# Editing a minibinder against an S-layer homology domain protein

The target is an S-layer homology domain-containing protein from Bacillaceae.

Target sequence: MLEGKVDPTQEKFPFNDVPVGYEWAKTYIQELVDKGMTTGVTQTKFHPSKSVTRGQFVTMIGRALHLEEHTYQATFKDVKKGEYYTPYILKAAEIGLVKGNHGAFQPHQPISREQMALIITRLYEHLNIQAPTGNYQSFKDYENISPYAREAVGTLKELGVITGKANGEFAPRQHLTRAQSAKVLIESLQHIK

Starting binder sequence: MSEAERMLRFFERMLRRARSESEREEYREIIRGIEEFIRIGFSEKELERLREVIRKKYGPYPA

Backbone model:
Amino acid sequence: MLEGKVDPTQEKFPFNDVPVGYEWAKTYIQELVDKGMTTGVTQTKFHPSKSVTRGQFVTMIGRALHLEEHTYQATFKDVKKGEYYTPYILKAAEIGLVKGNHGAFQPHQPISREQMALIITRLYEHLNIQAPTGNYQSFKDYENISPYAREAVGTLKELGVITGKANGEFAPRQHLTRAQSAKVLIESLQHIK
Amino acid sequence: MSEAERMLRFFERMLRRARSESEREEYREIIRGIEEFIRIGFSEKELERLREVIRKKYGPYPA
Repeated sequence: MLEGKVDPTQEKFPFNDVPVGYEWAKTYIQELVDKGMTTGVTQTKFHPSKSVTRGQFVTMIGRALHLEEHTYQATFKDVKKGEYYTPYILKAAEIGLVKGNHGAFQPHQPISREQMALIITRLYEHLNIQAPTGNYQSFKDYENISPYAREAVGTLKELGVITGKANGEFAPRQHLTRAQSAKVLIESLQHIK
Repeated sequence: MSEAERMLRFFERMLRRARSESEREEYREIIRGIEEFIRIGFSEKELERLREVIRKKYGPYPA
């Protein structure tokens, strides 16, 4: 339930680049804004069709749940003090939501659908939320899902956070768009309470 | 053919008939959004919302 205090930007959709084809995403994008999870790429641009980055995704989670570490540590060689995502990446690493590769986090890399599933499932584990076992094999491309992500993909399918593509595929390495991230994050947060 | 696929076909026709680059860019973005809608799965309420906005701005599309 959103706080009832009136904010003119919260009463009016703030972005002018979400065309009618993305109308399905407007409610989710508004929720991201209302929860302080994003301020857009600019005050008036959201970029709904652009890939969401790993740094952006983790930042939105951290803002929503106040998962932040403001004491800088050089945990990753490519995550610098003073960047907007740094407190959220550091906390996410501390509590096990994300892992680096050879000391790098790659905050600007687009996030894949299976990476998204892993992060959300690890968030549920951190919060001691019982997550159901789901059937990742119901996706016809299930063999393409990395073995370590299969359980996470099945869980999100069972929870209805991911329903898969119309062609029956999950597409584990496809990049998540910013519009899709809004839907996934808002729906995922509904299972936390 | 699903309603969302009919919406997609409608805007594909509009794109082919567009006379300005501004109109073409608008239709391309609409098509991309509907493609995402179809591919990620949607609720009936989300479909109703999309239907209403499209009908208001572009009129009815073929069944």

Structures and outcomes alike are computed, not measured: each edit is judged by comparing how a structure prediction model scores the interface with and without it.

## 1. E36→I and R39→Q

This variant carries two edits on the binder's helix 2, E36→I and R39→Q. It ranks lower than the starting design, which stays the reference. In the reference, E36 lies against the target's Y22 and T177 and hydrogen-bonds to its Q180, while R39 pairs backbone to backbone with the target's K165 and rests on it. With both edits, the model no longer places the binder with confidence, so there are no new contacts to read. Isoleucine cannot hydrogen-bond to Q180, which may contribute, but the two edits cannot be separated.

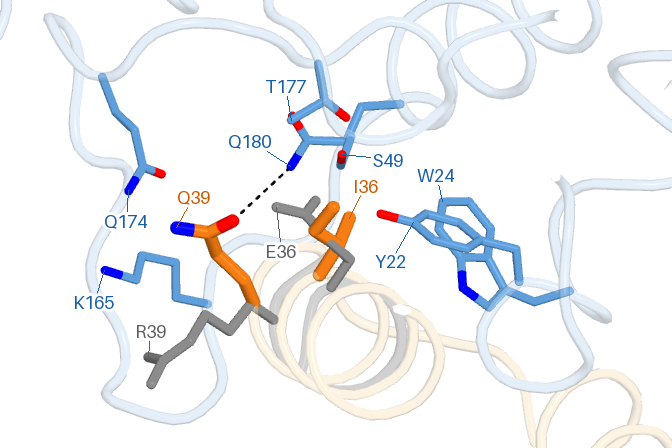
Close-up of E36→I and R39→Q, with the old side chains in gray, the new ones in orange and target residues including Y22, K165, T177 and Q180 in blue. Each close-up shows one of several predicted models, with close polar atoms joined by dashes; the discussion ignores those that don't recur across predictions.

## 2. R32→I and R39→L

Here two arginines on helix 2 become nonpolar: R32→I and R39→L. Predicted binding is weaker than for the reference, and neither edit is kept. R32 sits against the target's S49, and R39 against K165, where it also makes its backbone pairing. The edited complex has no reliable predicted arrangement, so the fate of these contacts is unknown. One plausible factor is that leucine offers neither charge nor hydrogen bonding beside the polar K165, though R32→I may matter as much.

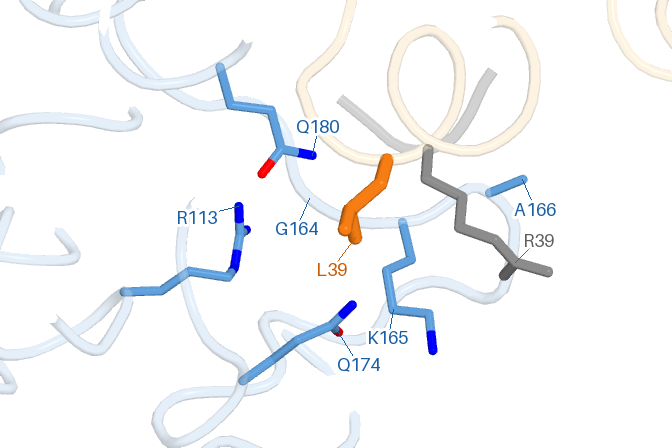
Close-up of R39→L, with the target's R113, K165 and Q180 among the residues drawn.

## 3. E29→D and E36→R

The edits are E29→D and E36→R, both on helix 2. The variant scores below the reference, so the starting design remains in place. E29 rests on the target's P19 near one end of the contact surface; E36 contacts Y22 and T177 and hydrogen-bonds to Q180. Aspartate keeps the negative charge on a shorter side chain, whereas arginine reverses the charge at position 36. The model gives no dependable pose for the pair, and the contacts do not show which edit is responsible.

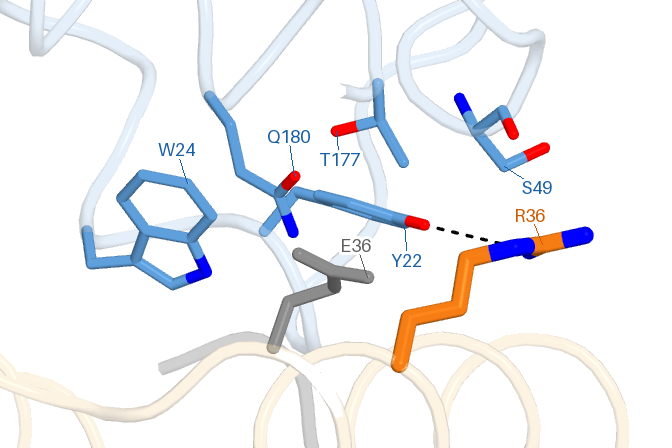
Close-up of E36→R, with the target's Y22, T177 and Q180 among the residues drawn.

## 4. E29→Q and Y58→M

This variant joins E29→Q on helix 2 to Y58→M on helix 3. It is expected to reduce affinity, and the reference is unchanged. E29 leans on the target's P19, while Y58 makes only marginal contact with V20. Glutamine is close to glutamate in size but carries no charge; methionine is nonpolar and lacks tyrosine's ring and hydroxyl. Neither reference contact is extensive, and the new complex is not confidently modelled, so the contacts leave this result unexplained.

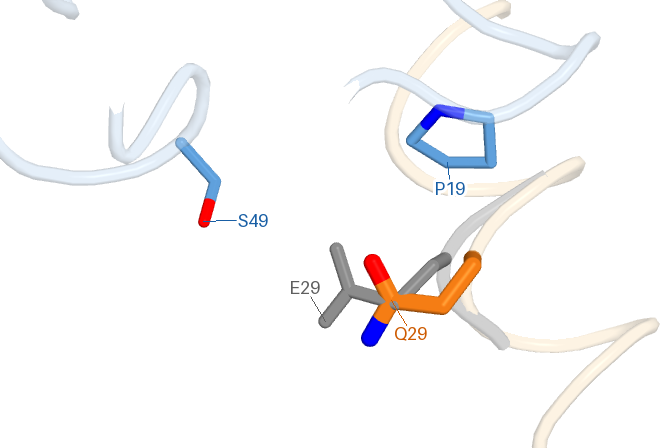
Close-up of E29→Q, with the target's P19 and S49 drawn.

## 5. I38→P

A single edit, I38→P, falls in the middle of helix 2. The variant is predicted to bind more weakly than the reference and is set aside. I38 itself has little to do with the target, brushing only A166, so a lost side-chain contact is a poor explanation. Proline lacks the backbone hydrogen that helices use for their internal hydrogen bonds. The likely harm is therefore to the helix that presents the neighboring contact residues, which fits the absence of a confident predicted complex.

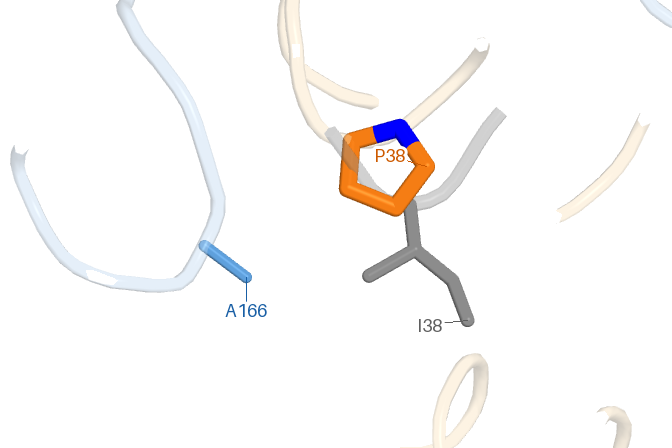
Close-up of I38→P, with the target's A166 drawn.

## 6. F37→H

The edit is F37→H, again on helix 2. It ranks lower than the reference, and F37 stays. In the reference, this phenylalanine lies against the target's W24, a contact between two aromatic side chains. Histidine also has a ring, but a smaller and more polar one, and the model does not settle on a position for the edited binder. The probable reason is that a polar ring is a poorer partner for the largely nonpolar surface of W24.

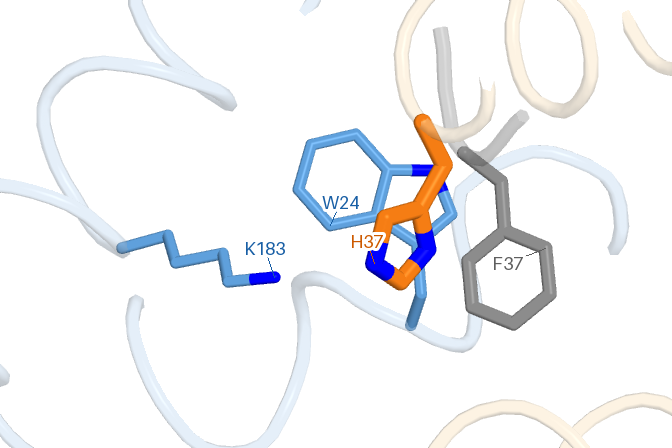
Close-up of F37→H, with the target's W24 and K183 drawn.

## 7. G33→Y

G33→Y puts a large aromatic side chain where helix 2 had none. The variant scores below the reference, which is kept. G33 contributes through its backbone, which hydrogen-bonds to the target's W24. Tyrosine retains a backbone, but it adds a bulky ring at a point where the two chains are already close. Crowding is the likeliest explanation, although it cannot be seen directly because the predicted complex is not reliable.

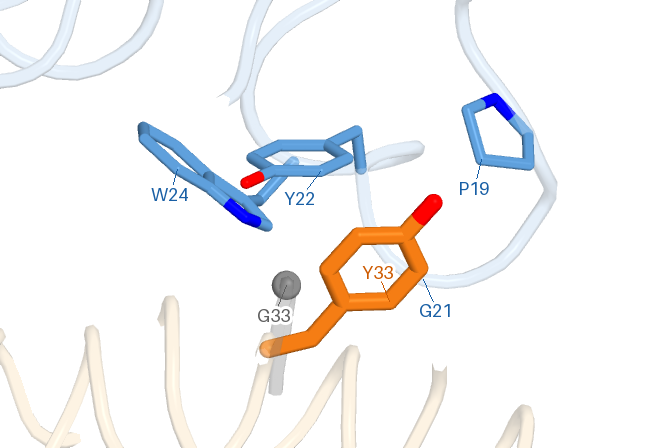
Close-up of G33→Y, with the target's P19, G21, Y22 and W24 drawn.

## 8. I34→L and I40→S

Two helix 2 isoleucines change together, I34→L and I40→S. Predicted binding is weaker, and both isoleucines remain in the reference. I34 pairs with the target's G21 through backbone atoms. I40 does more with its side chain, covering parts of W24, Q180 and K183, while its backbone hydrogen-bonds to T163. Serine is small and polar, so it probably gives up much of that nonpolar contact. The I34→L edit could also contribute, and the model offers no trustworthy pose to decide between them.

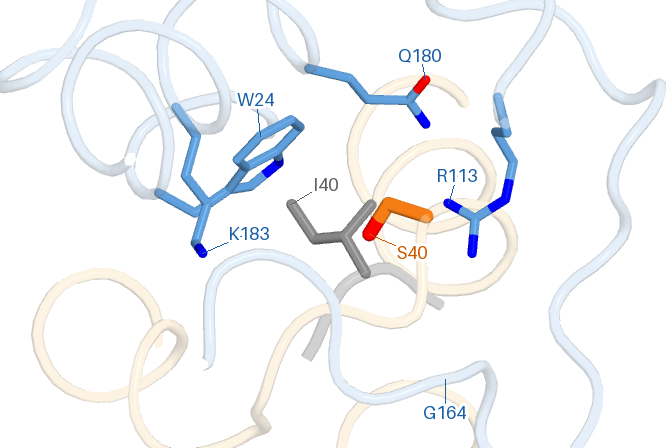
Close-up of I40→S, with the target's W24, Q180 and K183 among the residues drawn.

## 9. R32→A and I40→A

The edits R32→A and I40→A both shorten side chains on helix 2. The variant is expected to reduce affinity relative to the reference and is not carried forward. R32 touches the target's S49, while I40 spans W24, Q180 and K183. Alanine is nonpolar like isoleucine but much smaller, so lost contact area at position 40 is a reasonable suspect. The shared change at position 32 keeps this from being a clean comparison, and the edited interface is not confidently predicted.

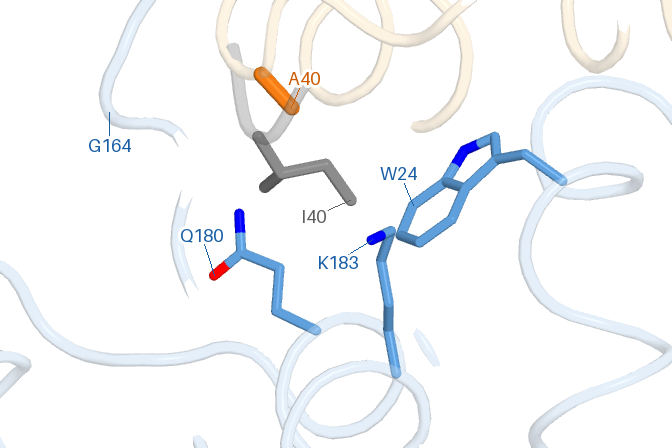
Close-up of I40→A, with the target's W24, G164, Q180 and K183 drawn.

## 10. V53→A

This single edit, V53→A, lies on helix 3. It ranks higher than the starting design and becomes the new reference. V53 sits against the target's V20 and E23; A53 keeps E23 but gives up V20. Nearby, I54 now contacts V20 and L50 reaches G21, while R49 loses its contact with E23. The smaller alanine may let these neighbors settle more favorably against the target, so a local loss of contact need not mean weaker predicted binding.

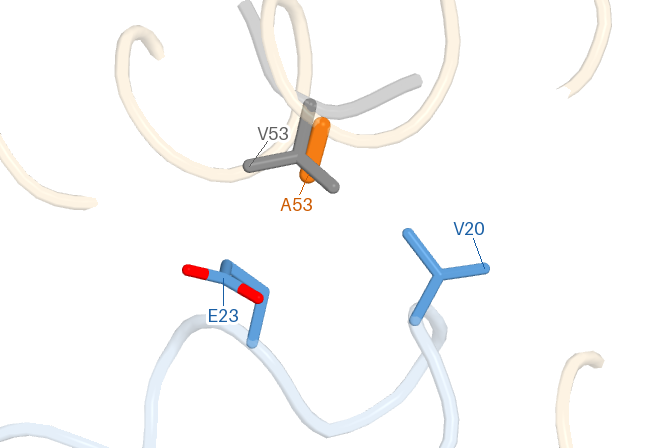
Close-up of V53→A, with the target's V20 and E23 drawn.

## 11. F37→V

With A53 in place, the next edit is F37→V on helix 2. It scores far below the reference, so F37 is retained. The reference phenylalanine lies on the target's W24. Valine is nonpolar too, but shorter and without a ring, and the variant has no confident modelled complex. The large drop suggests that being nonpolar is not enough here: the side chain probably also needs the size to cover W24.

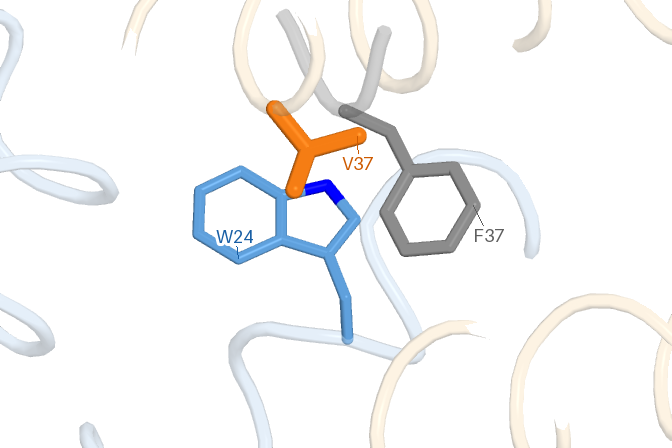
Close-up of F37→V, with the target's W24 drawn.

## 12. R39→D and E46→D

This variant pairs R39→D on helix 2 with E46→D on helix 3. It is predicted to bind more tightly than the reference, and both edits are carried forward. R39 had been close to the target's K165, positive beside positive. D39 instead forms salt bridges with R113 and K165 and hydrogen-bonds to Q180. D46 keeps its hydrogen bond to Y28 but loses the salt bridge E46 made with K183. Some backbone hydrogen bonds, from I34 to G21 and I40 to T163, also disappear. Replacing repulsion with attraction at position 39 probably helps, though the paired edit prevents firm credit.

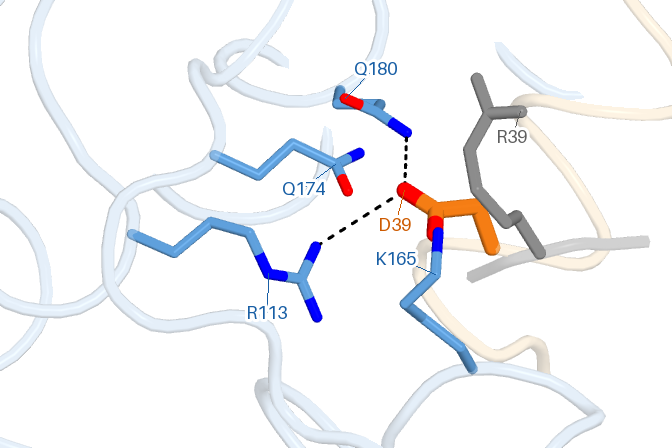
Close-up of R39→D, with the target's R113, K165, Q174 and Q180 drawn.

## 13. I30→T and P62→N

The edits are I30→T on helix 2 and P62→N in the loop near the binder's end. The variant ranks higher, and both changes enter the reference. I30 contacts the target's V20 and G21; T30 holds on to G21 only. Elsewhere, K57 gains contact with V20, and I34 recovers its backbone pairing with G21. Position 62 has no lasting contact with the target before or after. The contacts do not fully explain the gain, and the result cannot be assigned to either edit alone.

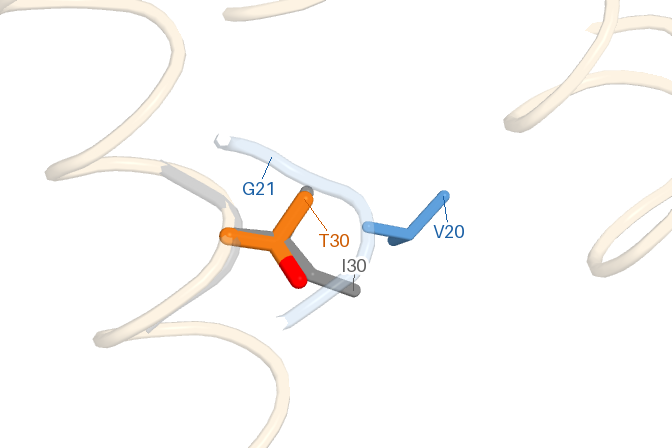
Close-up of I30→T, with the target's V20 and G21 drawn.

## 14. F37→M

On helix 2, F37→M swaps an aromatic side chain for a long, flexible, nonpolar one. Predicted binding is stronger than for the reference, and M37 is carried forward. Both side chains lie against the target's W24, so the central contact survives. Some surrounding contacts do not: R32 loses S49, and L50 loses W24. Methionine's flexibility and length may let it fit the tryptophan surface well, making up for those losses.

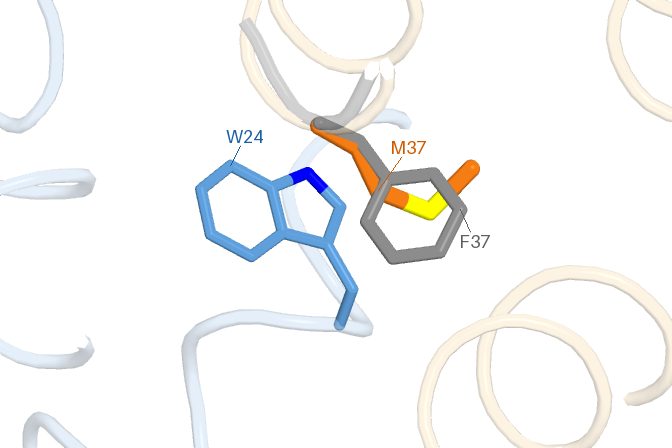
Close-up of F37→M, with the target's W24 drawn.

## 15. I34→V and E36→F

Two more helix 2 edits arrive together, I34→V and E36→F. The variant is predicted to bind far more weakly, so I34 and E36 stay. V34 preserves the backbone pairing with the target's G21. In the current reference, E36 hydrogen-bonds to Y22 and T177 and contacts Q180 through both side chain and backbone. F36 still touches Y22, T177 and Q180, and adds S49, but its ring cannot replace the side-chain hydrogen bonds. I40 also loses contact with I162 and K183. Those losses may contribute, without isolating either edit.

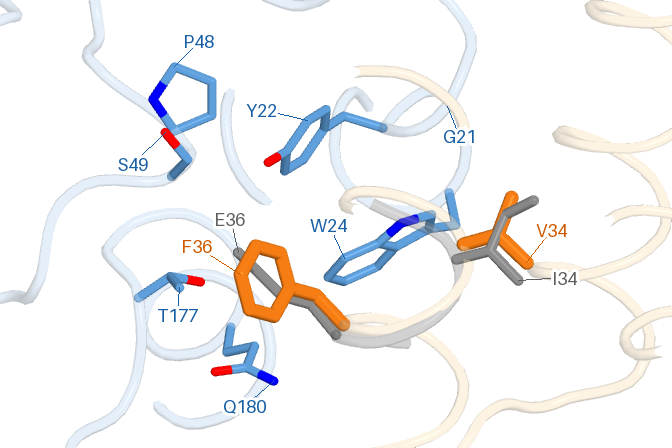
Close-up of E36→F and I34→V, with the target's G21, Y22, S49, T177 and Q180 among the residues drawn.

## 16. E36→Y and R49→N

This variant combines E36→Y on helix 2 with R49→N on helix 3. It scores far below the reference, and neither edit is adopted. Y36 contacts the target's W24 and Q180, but the hydrogen bonds E36 made to Y22, T177 and Q180 are gone. At position 49, arginine's contact with T27 gives way to a faint one with E23, and T30 loses V20. The bulky tyrosine may disturb this polar patch, while the shorter asparagine may also cost contact; the pair leaves their shares unresolved.

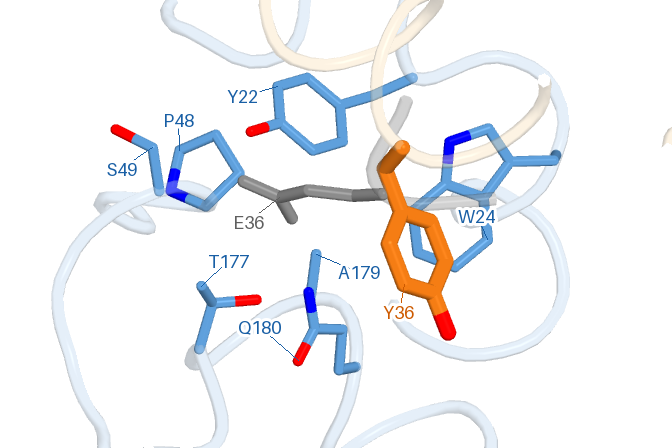
Close-up of E36→Y, with the target's Y22, W24, T177 and Q180 among the residues drawn.

## 17. E36→R and R51→I

The edits are E36→R on helix 2 and R51→I on helix 3. The variant ranks level with the reference, which is left unchanged. R36 still lies along the target's Y22, T177 and Q180 and keeps the backbone hydrogen bond to Q180, but the side-chain hydrogen bonds of E36 disappear. Position 51 has no steady contact in either version. L50 gains W24, while T30 loses V20 and G21 and I40 loses I162. Arginine's long polar side chain may partly stand in for glutamate, though R51→I could be masking a cost.

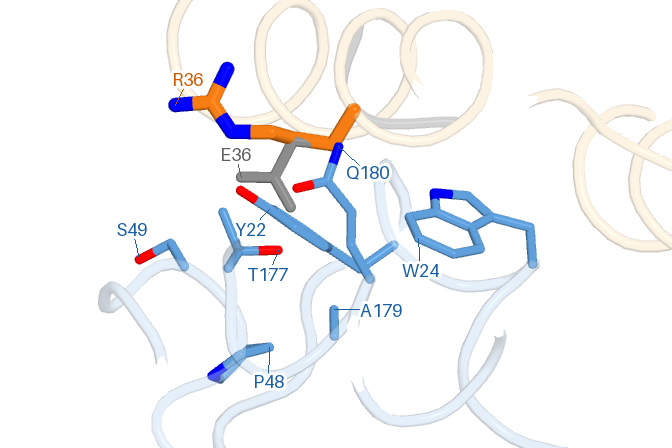
Close-up of E36→R, with the target's Y22, T177 and Q180 among the residues drawn.

## 18. R32→Q

The single edit R32→Q replaces a charged side chain on helix 2 with a neutral polar one. Its predicted binding is essentially unchanged, and R32 remains in the reference. Both side chains make the same marginal contacts with the target's Y22 and S49. With so little interaction at stake, the loss of positive charge appears to matter little here.

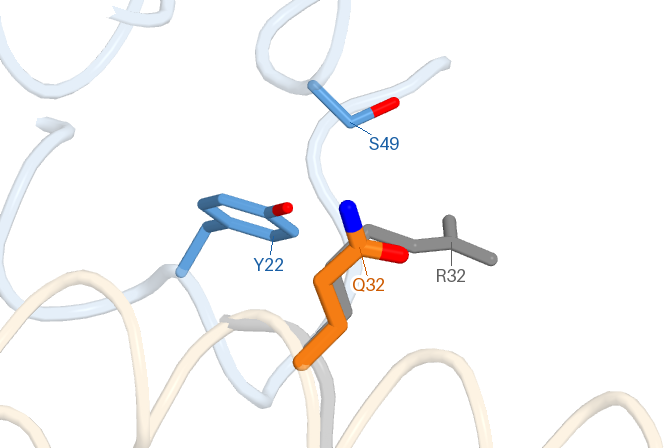
Close-up of R32→Q, with the target's Y22 and S49 drawn.

## The best design

The overall best is variant 14, which combines V53→A, R39→D, E46→D, I30→T, P62→N and F37→M. It is predicted to bind far more tightly than the starting design, with a confidently modelled interface.

Final binder sequence: MSEAERMLRFFERMLRRARSESEREEYRETIRGIEEMIDIGFSEKDLERLREAIRKKYGPYNA

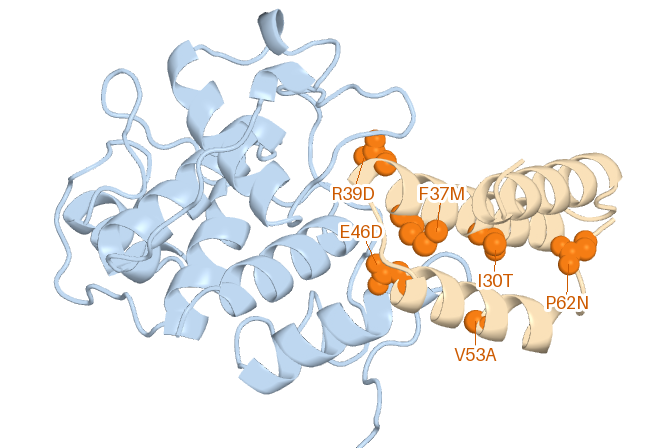
The whole final complex, with the target in pale blue, the binder in pale orange and the side chains that differ from the start as orange spheres.

## What this target wants from a binder

The predictions favor a binder whose helix 2 carries most of the interface, with helix 3 in support. The clearest lesson is at position 37, which faces the target's W24: a large nonpolar side chain suits it, with methionine ahead of phenylalanine, while polar histidine and short valine fall behind.

Position 39 faces the target's basic R113 and K165. Aspartate appears well matched to them, although its gain came alongside E46→D. In the final model, D46 contributes a hydrogen bond to Y28 and a salt bridge with K183.

At position 36, glutamate is the safest choice, with hydrogen bonds to Y22 and T177. Phenylalanine and tyrosine are best avoided there, a caution tempered by their partner edits; arginine ranked lower in one pairing and level in another. Isoleucine at position 40 covers I162, Q180, K183 and V184, and the smaller serine and alanine ranked lower, again in pairs.

Small residues suit two close spots: glycine at 33, whose backbone bonds to W24, and alanine at 53, beside E23. Threonine is acceptable at 30, near V20 and G21, but its own contribution is unproven. Position 32 tolerates glutamine. Proline should be kept out of the middle of helix 2, where the helix itself probably matters more than the side chain it replaces.